# Reading a nanobody interface on a bacterial lysozyme

The surface covered by this nanobody is a largely helical patch on a lysozyme from a Pseudomonadota bacterium. Nonpolar side chains and exposed backbone make up much of it, with charged and polar groups alongside.

Target sequence: MIDEFEAVQRLSLHEGIRLQPYRCPRGFLTIGVGRNLQTNPLSREEIKILGRRDLSSGITRQEAFFLLRGDIRRTLEKCRKEIPFFDNLDDERQYVLVDMAFNMGIGGLLKFQKMLAFIGVGNYRQAAAELLSSRYARQVRIRAERLAQTLQTGRWRL

Starting nanobody: QVQLVESGGGSVQAGGSLRLSCAASGVRYRILAAGWFRQAPGKQREFVAAIESDSDRTYYADSVKGRFTITRDNAKNTMYLQMDSLKPEDTAVYYCNAFGVSSLGRLALYWGQGTQVTVSS

Predicted structure:
Amino acid sequence: MIDEFEAVQRLSLHEGIRLQPYRCPRGFLTIGVGRNLQTNPLSREEIKILGRRDLSSGITRQEAFFLLRGDIRRTLEKCRKEIPFFDNLDDERQYVLVDMAFNMGIGGLLKFQKMLAFIGVGNYRQAAAELLSSRYARQVRIRAERLAQTLQTGRWRL
Amino acid sequence: QVQLVESGGGSVQAGGSLRLSCAASGVRYRILAAGWFRQAPGKQREFVAAIESDSDRTYYADSVKGRFTITRDNAKNTMYLQMDSLKPEDTAVYYCNAFGVSSLGRLALYWGQGTQVTVSS
């Protein structure tokens, strides 16, 4: 997997950073870098480190990155557990899958069966084509283009 | 429990041909795609060819296109790689793999143990 600080920067670019509570497009209470507080409430450990459970007054940028690092680690763990080839991928292609799972959840990522099959057999060109032809790609546009290019080439570019 | 067993490797002169087989056995996931990789000493593993199970559409690395042909026999659960016009740079261990999905949506990737192909000048 790529360096955690690099993953924080890339996901912050794709998700944005909000220091006050807001509603995401699906109507869920959200804060920081895409942290859905309703489906992913603060853990006991997160409450202890933040020193509070009520975020209605907002968070700092550093608190947003703290929450994001925790979400990245949990997403990475889910990918390793559910995707049989995950540990055999290079760092950049691992990031593509983590970015997608962060955005849509691991269950959503696992529905990309043809893309995952092509990644698994090493046909990265066709894996990228499957991603770009998806409804997801039409919804997120440039994000999907960056992820597909990285999937095809093994190299991240803006 | 699915096992993939490669066979058909060996030594040939440049310009020669080999046919690799990849036989699958065991409990079934639905296979979505299968393929071949190769790894030469000191090099990274390289994609060679793949076949998509539902369409039988085939895909090839540029370095083997026109020389290698991947096929599948569903009745025998066996995949083949016909390798023609072999070159010394085709020398590698060849691995087959298959990606499957269970009826419950669980994913699996299966690998063979590899078969040596050696092409001498």
């Amino acid at each position: 997997m790529i360096d955690e600080f690099e993953a924080v920067q890339r996901l912050s670019l794709h998700e944005g950073i909000r220091l006050q509570p807001y509603r995401c497009p699906r109507g869920f209470l959200t804060i920081g870098v895409g942290r859905n507080l309703q489906t992913n409430p603060l853990s006991r450990e997160e409450i202890k480190i933040l020193g509070r459970r009520d975020l209605s007054s907002g968070i700092t940028r550093q608190e947003a990155f703290f929450l994001l690092r925790g979400d990245i680690r949990r997403t990475l763990e889910k990918c390793r557990k559910e995707i049989p080839f995950f540990d055999n991928l290079d760092d950049e292609r691992q990031y593509v899958l983590v970015d997608m799972a962060f955005n849509m959840g691991i269950g959503g990522l696992l529905k990309f069966q043809k893309m995952l099959a092509f990644i698994g057999v090493g046909n990265y060109r066709q894996a990228a084509a499957e991603l770009l032809s998806s409804r997801y790609a039409r919804q997120v546009r440039i994000r999907a283009e960056r992820l597909a290019q990285t999937l095809q080439t093994g190299r991240w570019r803006l | 429990q699915v096992q993939l067993v490669e066979s058909g490797g060996g030594s040939v002169q440049a310009g020669g041909s080999l046919r690799l087989s990849c036989a699958a056995s065991g409990v079934r996931y639905r296979i979505l795609a299968a393929g071949w990789f190769r790894q030469a000493p000191g090099k990274q593993r390289e994609f060679v060819a793949a076949i998509e199970s539902d369409s039988d559409r085939t895909y090839y690395a540029d370095s083997v296109k026109g020389r290698f042909t991947i096929t599948r026999d569903n009745a025998k659960n066996t995949m083949y790689l016909q390798m023609d016009s072999l070159k010394p740079e085709d020398t590698a261990v060849y691995y087959c793999n298959a990606f499957g999905v269970s009826s419950l949506g669980r994913l699996a990737l299966y690998w063979g143990q590899g078969t040596q192909v050696t092409v001498s000048s």

Residues are numbered sequentially along each chain, without an antibody numbering scheme. At the start, the binder's CDR3 loop lies against target P84, F85, L110, L116, A117, G120 and V121. CDR1 meets target Q113, A117 and V121, CDR2 reaches K114, F118, N123 and Q126, and the framework covers V121 to N123.

All structures and effects on binding here are computed, and none is measured in a laboratory. Each step makes one edit to the binder and compares it with the baseline, the best design up to that point.

## Step 1: F99L

In the model, F99L seems to hurt binding badly. The CDR3 phenylalanine rests against target F85, L116 and A117. Leucine keeps F85 and A117 but leaves L116 to binder L107, while binder L109 loses target G120. Since leucine is also hydrophobic, shape probably matters here. F99 stays.

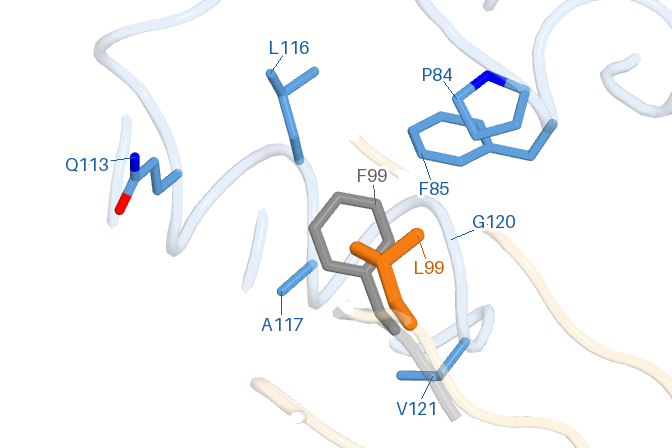
F99L near target F85, L116 and A117, with the old side chain gray, the new one orange and target residues blue. These views use one predicted model apiece and draw its polar contacts as dashes; the discussion ignores those that don't recur across predictions.

## Step 2: L107Y

L107Y strengthens predicted binding to the target. Leucine at this CDR3 position contacts target P84 and L110. Tyrosine keeps both, extends to Q113 and L116, and hydrogen bonds to the L110 backbone. A broad ring with a polar tip seems well suited to nonpolar surface beside exposed backbone. Y107 enters the baseline.

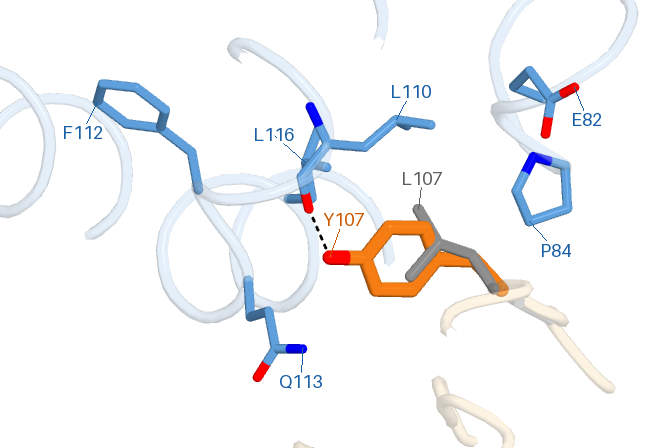
L107Y among target P84, L110, Q113 and L116.

## Step 3: Y107H

With Y107H, the nanobody is expected to be a far looser binder than the baseline. The model cannot place it reliably, so its contacts are unknown. Histidine is shorter and more polar than tyrosine, and may neither cover target P84 and L116 nor reach the L110 backbone. Y107 is kept.

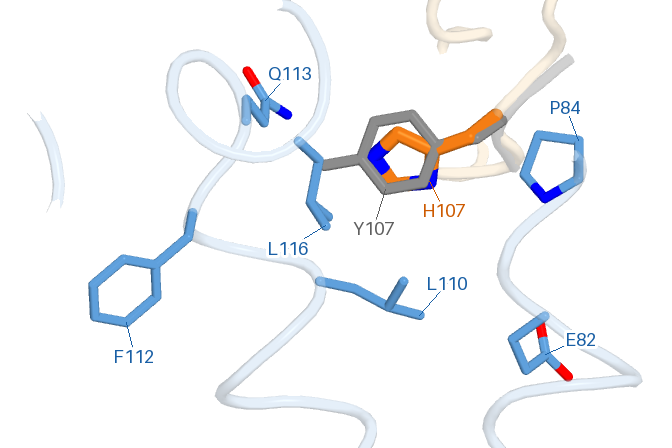
Y107H with target P84, L110, Q113 and L116.

## Step 4: F99W

The F99W variant is predicted to associate much less readily than the baseline, and has no trustworthy bound arrangement. In the baseline, binder F99 already touches target P84, F85, L116 and A117, so the larger indole may have too little room. The edit is dropped.

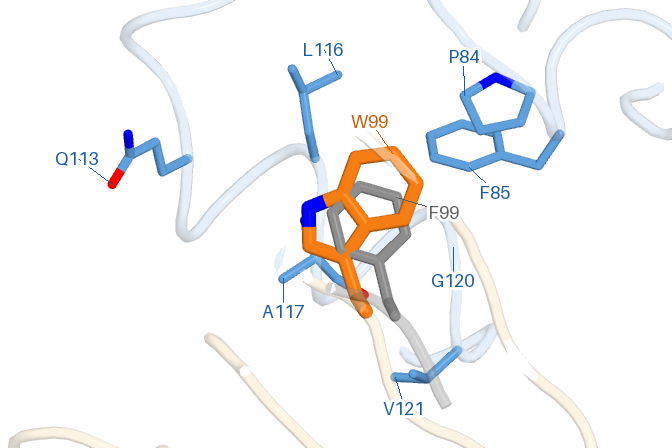
F99W beside target P84, F85, L116 and A117.

## Step 5: F99S

F99S seems to do great harm to modelled binding. Serine retains only target A117, giving up P84, F85 and L116. Binder L109 also loses target P84, although binder A33 gains target F118. A small hydroxyl side chain is probably a poor partner for this nonpolar patch. F99 remains.

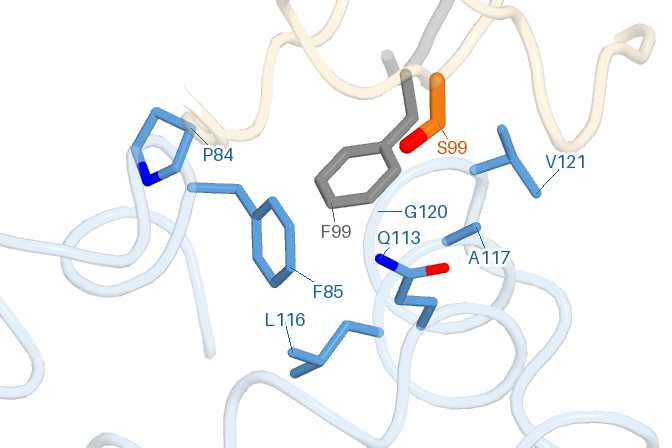
F99S facing target F85, L116 and A117.

## Step 6: A34V

A34V sharply weakens predicted binding. This CDR1 alanine only grazes target V121, and valine makes no consistent target contact. Meanwhile, the salt bridge from binder E52 to target K114 disappears. The effect may be indirect, with the branched side chain disturbing the nanobody's own packing. A34 stays.

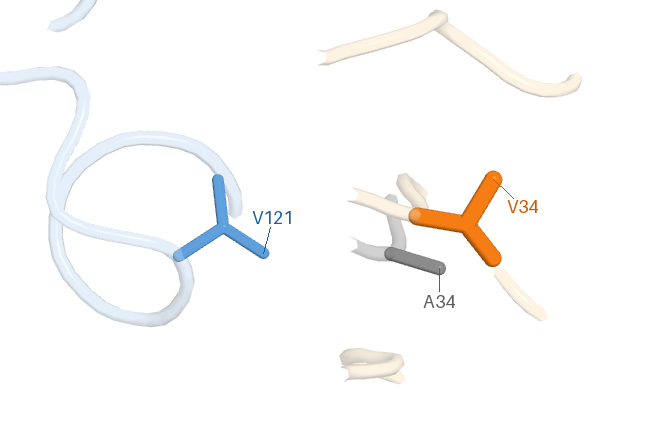
A34V near target V121.

## Step 7: Y59I

Y59I gives what is computed to be a much looser binder than the baseline. The CDR2 tyrosine lies against target F118 and Q126, whereas isoleucine touches N123 instead. Binder R57 picks up Q126, but framework F37 loses target V121 and G122, and framework F47 loses G122. The ring may help set how the whole nanobody sits. Y59 is retained.

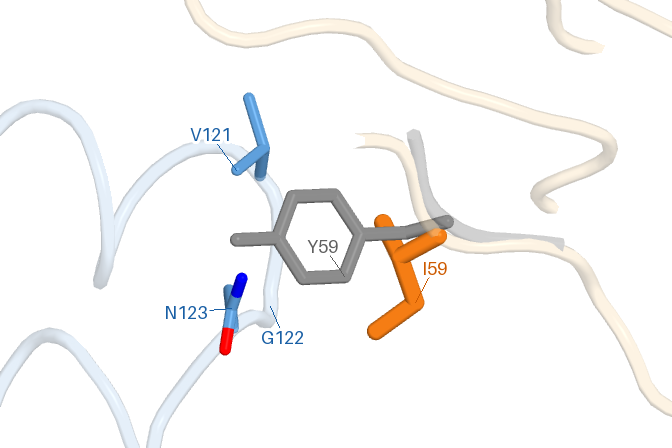
Y59I near target V121, G122 and N123, with the old binder laid onto the new pose.

## Step 8: L109V

The L109V variant is expected to associate far less readily than the baseline. Leucine in this part of CDR3 spans target P84 and G120, while the valine variant cannot be placed with confidence. The shorter side chain may be unable to bridge that gap. L109 stays.

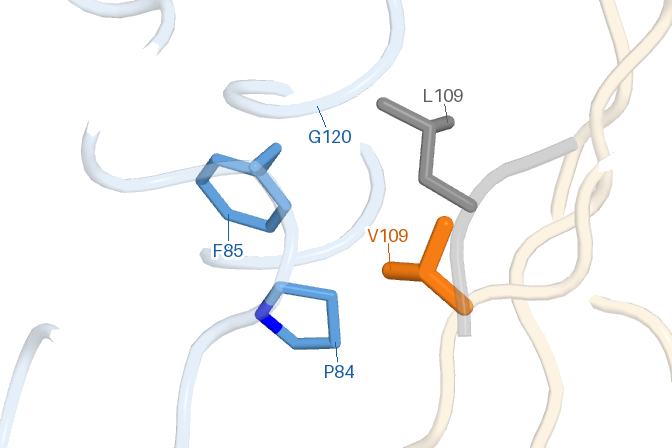
L109V with target P84, F85 and G120.

## Step 9: N97Y

In the prediction, N97Y seems to hurt binding severely. Asparagine, at the base of CDR3, hydrogen bonds to the target G120 backbone and touches V121. With tyrosine, no dependable complex emerges. A large ring probably fits poorly where a compact amide approaches the backbone so closely. N97 is kept.

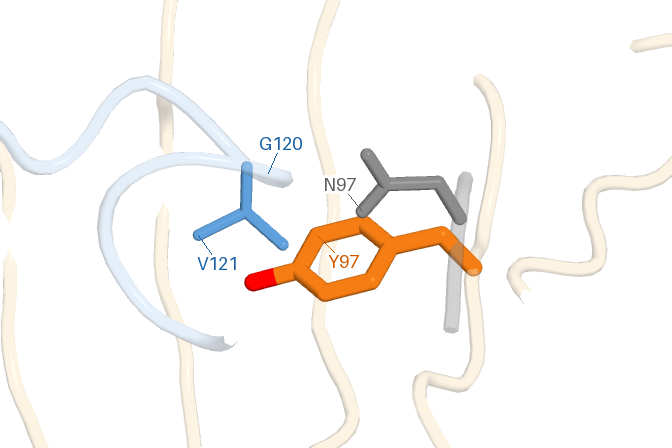
N97Y beside target G120 and V121.

## Step 10: A33W

A33W greatly weakens computed binding, leaving the nanobody's position uncertain. The methyl group of this CDR1 alanine sits directly against target V121. Tryptophan plausibly needs more space than exists there and holds the surfaces apart. A33 remains.

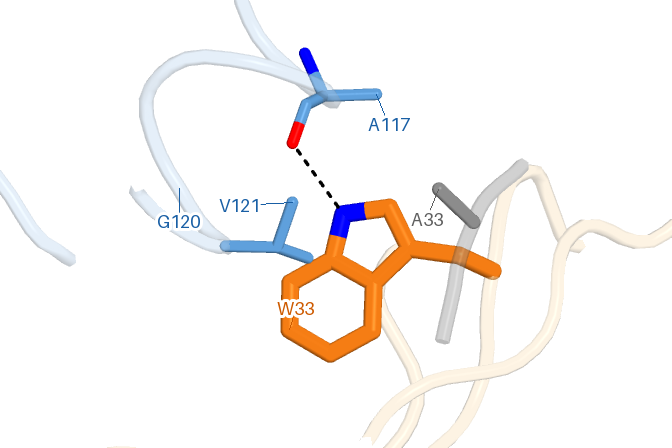
A33W facing target A117, G120 and V121.

## Step 11: R106H

R106H yields a binder predicted to be about as tight as the baseline. Both arginine and histidine at this CDR3 position merely brush target E82. Despite that nearby acid, the arginine's positive charge appears to contribute little. With no clear gain, R106 stays.

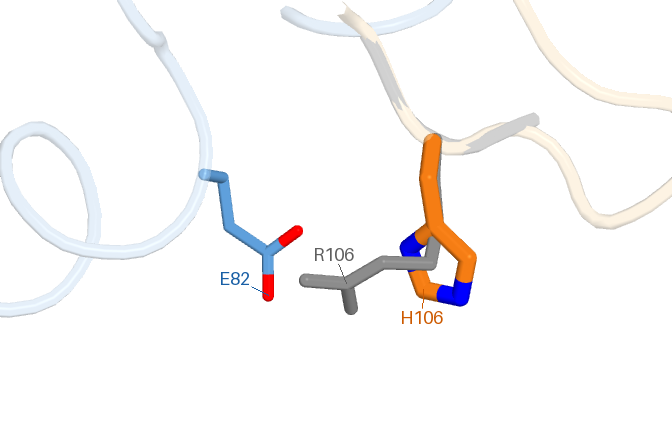
R106H near target E82.

## Step 12: N97F

The N97F variant is modelled to associate much less readily than the baseline. Phenylalanine still touches target V121 but cannot hydrogen bond to the G120 backbone. Binder A33 and F37 lose V121, and F37 also loses G122, while binder F47 gains V121. As with tyrosine, excess bulk and the missing amide are plausible causes. N97 is retained.

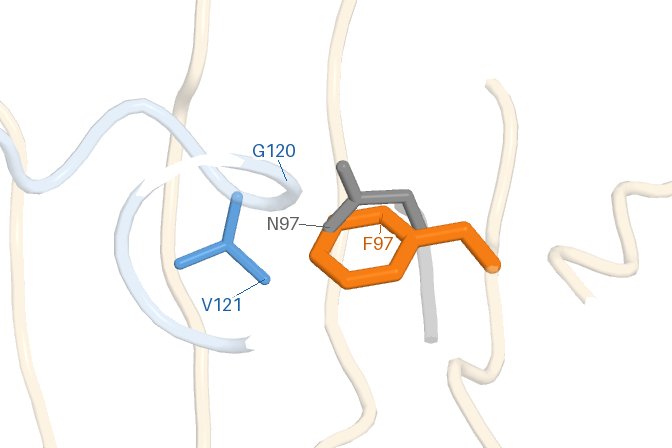
N97F with target G120 and V121.

## Step 13: A108E

A108E seems to matter little for predicted binding. Like alanine, glutamate at this CDR3 position makes only glancing contact with target P84. A salt bridge appears between binder R106 and target E82 without a clear benefit, perhaps because water competes well for charges at the rim. A108 stays.

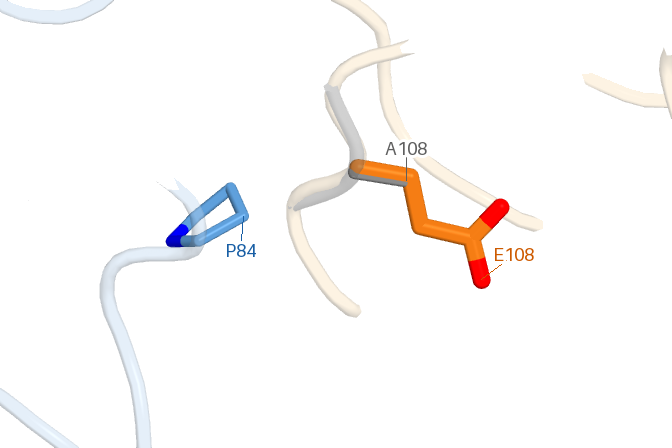
A108E near target P84.

## Step 14: E52Q

E52Q weakens predicted binding by a wide margin. The CDR2 glutamate forms a salt bridge with target K114 and rests against F118. Glutamine, similar in size but neutral, keeps only the F118 contact, which suggests that the charge matters. Other losses accompany it: binder F47 leaves target G122, binder N97 leaves V121, and binder D62 loses its salt bridge to R125. E52 is kept.

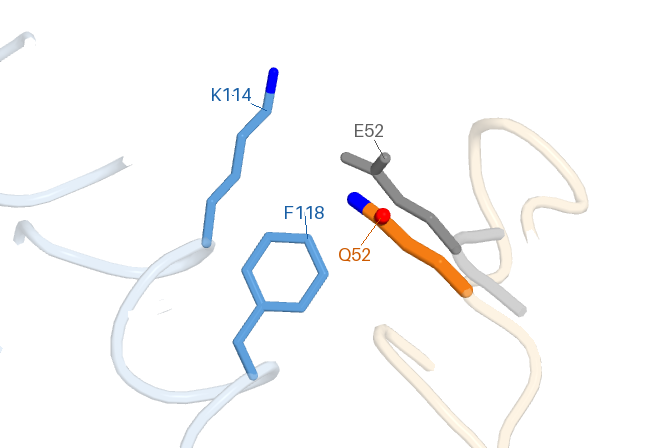
E52Q beside target K114 and F118.

## Step 15: Y59R

With Y59R, the model expects a far looser binder than the baseline and finds no convincing placement for it. The edit removes the ring that lies against target F118 and Q126, and puts a positive charge in the neighborhood of target R125. Either could contribute. Y59 remains.

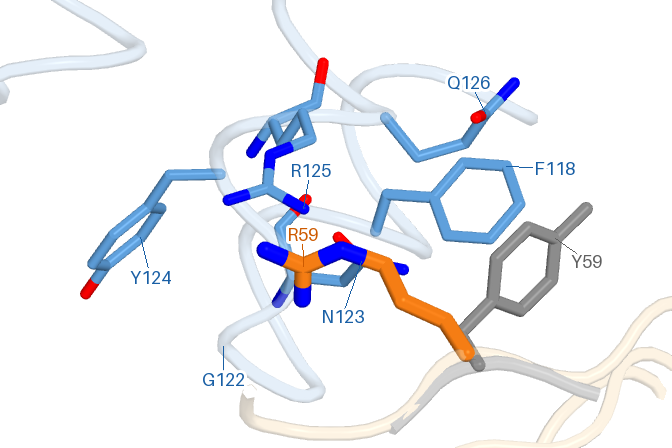
Y59R near target F118, R125 and Q126, with the variant laid onto the earlier design's pose.

## Step 16: L109F

The L109F variant is predicted to associate more readily than the baseline. Phenylalanine keeps leucine's contacts with target P84 and G120 and adds F85. Together with the valine result, this suggests that the position rewards nonpolar reach. The gain comes even though binder A33 loses target V121 and binder F37 loses V121 and G122. F109 joins Y107 in the baseline.

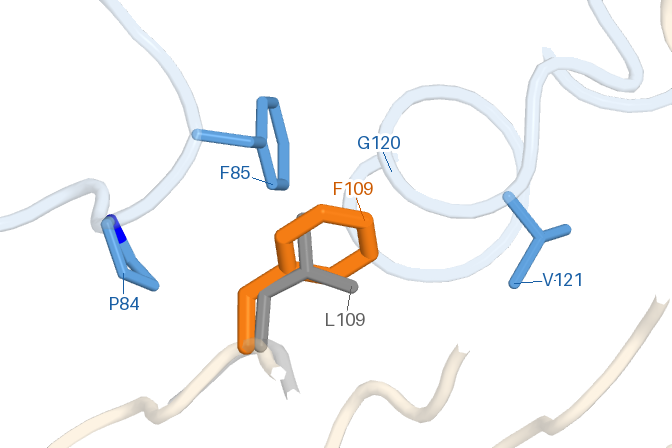
L109F among target P84, F85 and G120.

## Step 17: F99V

F99V seems to help modelled binding. Valine gives up target P84 and L116, keeps F85 and A117, and adds G120. In CDR1, L32 and A33 gain target A117 and A33 regains V121, while binder A50 loses V121.

Why should valine help when leucine and serine did not? A compact, nonpolar side chain may let CDR1 settle closer, with binder Y107 and F109 covering L116 and P84. But the other substitutions were made before F109 was present, so we cannot separate valine's shape from its surroundings. V99 enters the baseline.

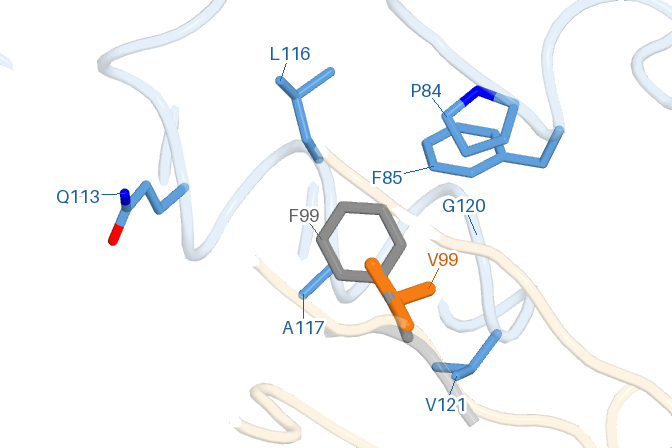
F99V with target F85, L116, A117 and G120.

## Step 18: Y59R

Y59R, now on the baseline carrying V99 and F109, greatly weakens predicted binding. Arginine trades tyrosine's contacts with target F118 and Q126 for N123 and R125, bringing like charges close together. Binder D62 loses its salt bridge to R125 and binder F47 loses N123, although binder R57 gains target Q126 and binder V101 gains Q113. Repulsion may contribute, but neutral isoleucine also fared badly, so losing the tyrosine ring is the likelier shared cause. Y59 stays.

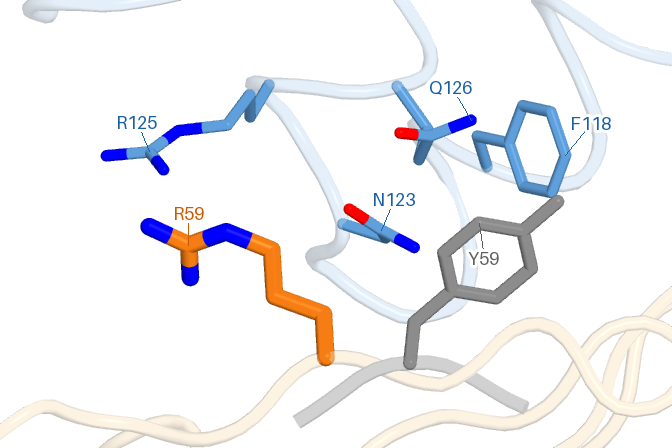
Y59R among target F118, N123, R125 and Q126.

## The resulting design

The best design carries L107Y, L109F and F99V. It is predicted to bind far better than the starting nanobody, and its interface is modelled with confidence.

Final sequence: QVQLVESGGGSVQAGGSLRLSCAASGVRYRILAAGWFRQAPGKQREFVAAIESDSDRTYYADSVKGRFTITRDNAKNTMYLQMDSLKPEDTAVYYCNAVGVSSLGRYAFYWGQGTQVTVSS

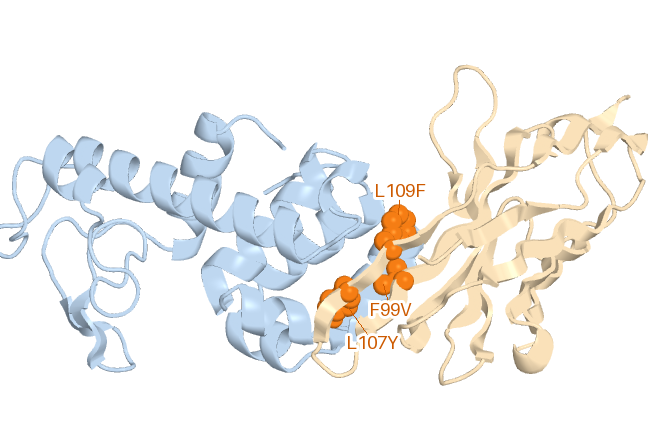
The whole final complex, with the target pale blue, the binder pale orange and side chains that differ from the start as orange spheres.

## What this target wants from a binder

The predictions favor a CDR3 that covers the target's nonpolar patch with well-matched shapes. Tyrosine at binder 107 spans target P84, L110, Q113 and L116 and hydrogen bonds to the L110 backbone. Phenylalanine at 109 covers P84, F85 and G120. Alongside these rings, valine at 99 suits F85, A117 and G120.

Near target V121, the predictions favor small side chains: binder A33, A34 and N97. In CDR2, they favor a negative charge at 52 for target K114 and tyrosine at 59 against F118 and Q126. Binder L32, F47 and D62 complete the modelled interface, with D62 pairing with target R125, though none of them was edited. Binder 106 and 108 appear tolerant, with little gained from the substitutions tried.

The predictions argue against added bulk at 33, 34 or 97, histidine at 107, valine at 109, neutralizing E52, and isoleucine or arginine at 59. At 99, they disfavor leucine, serine and tryptophan, at least with leucine at 109, so that position is best judged together with its neighbors.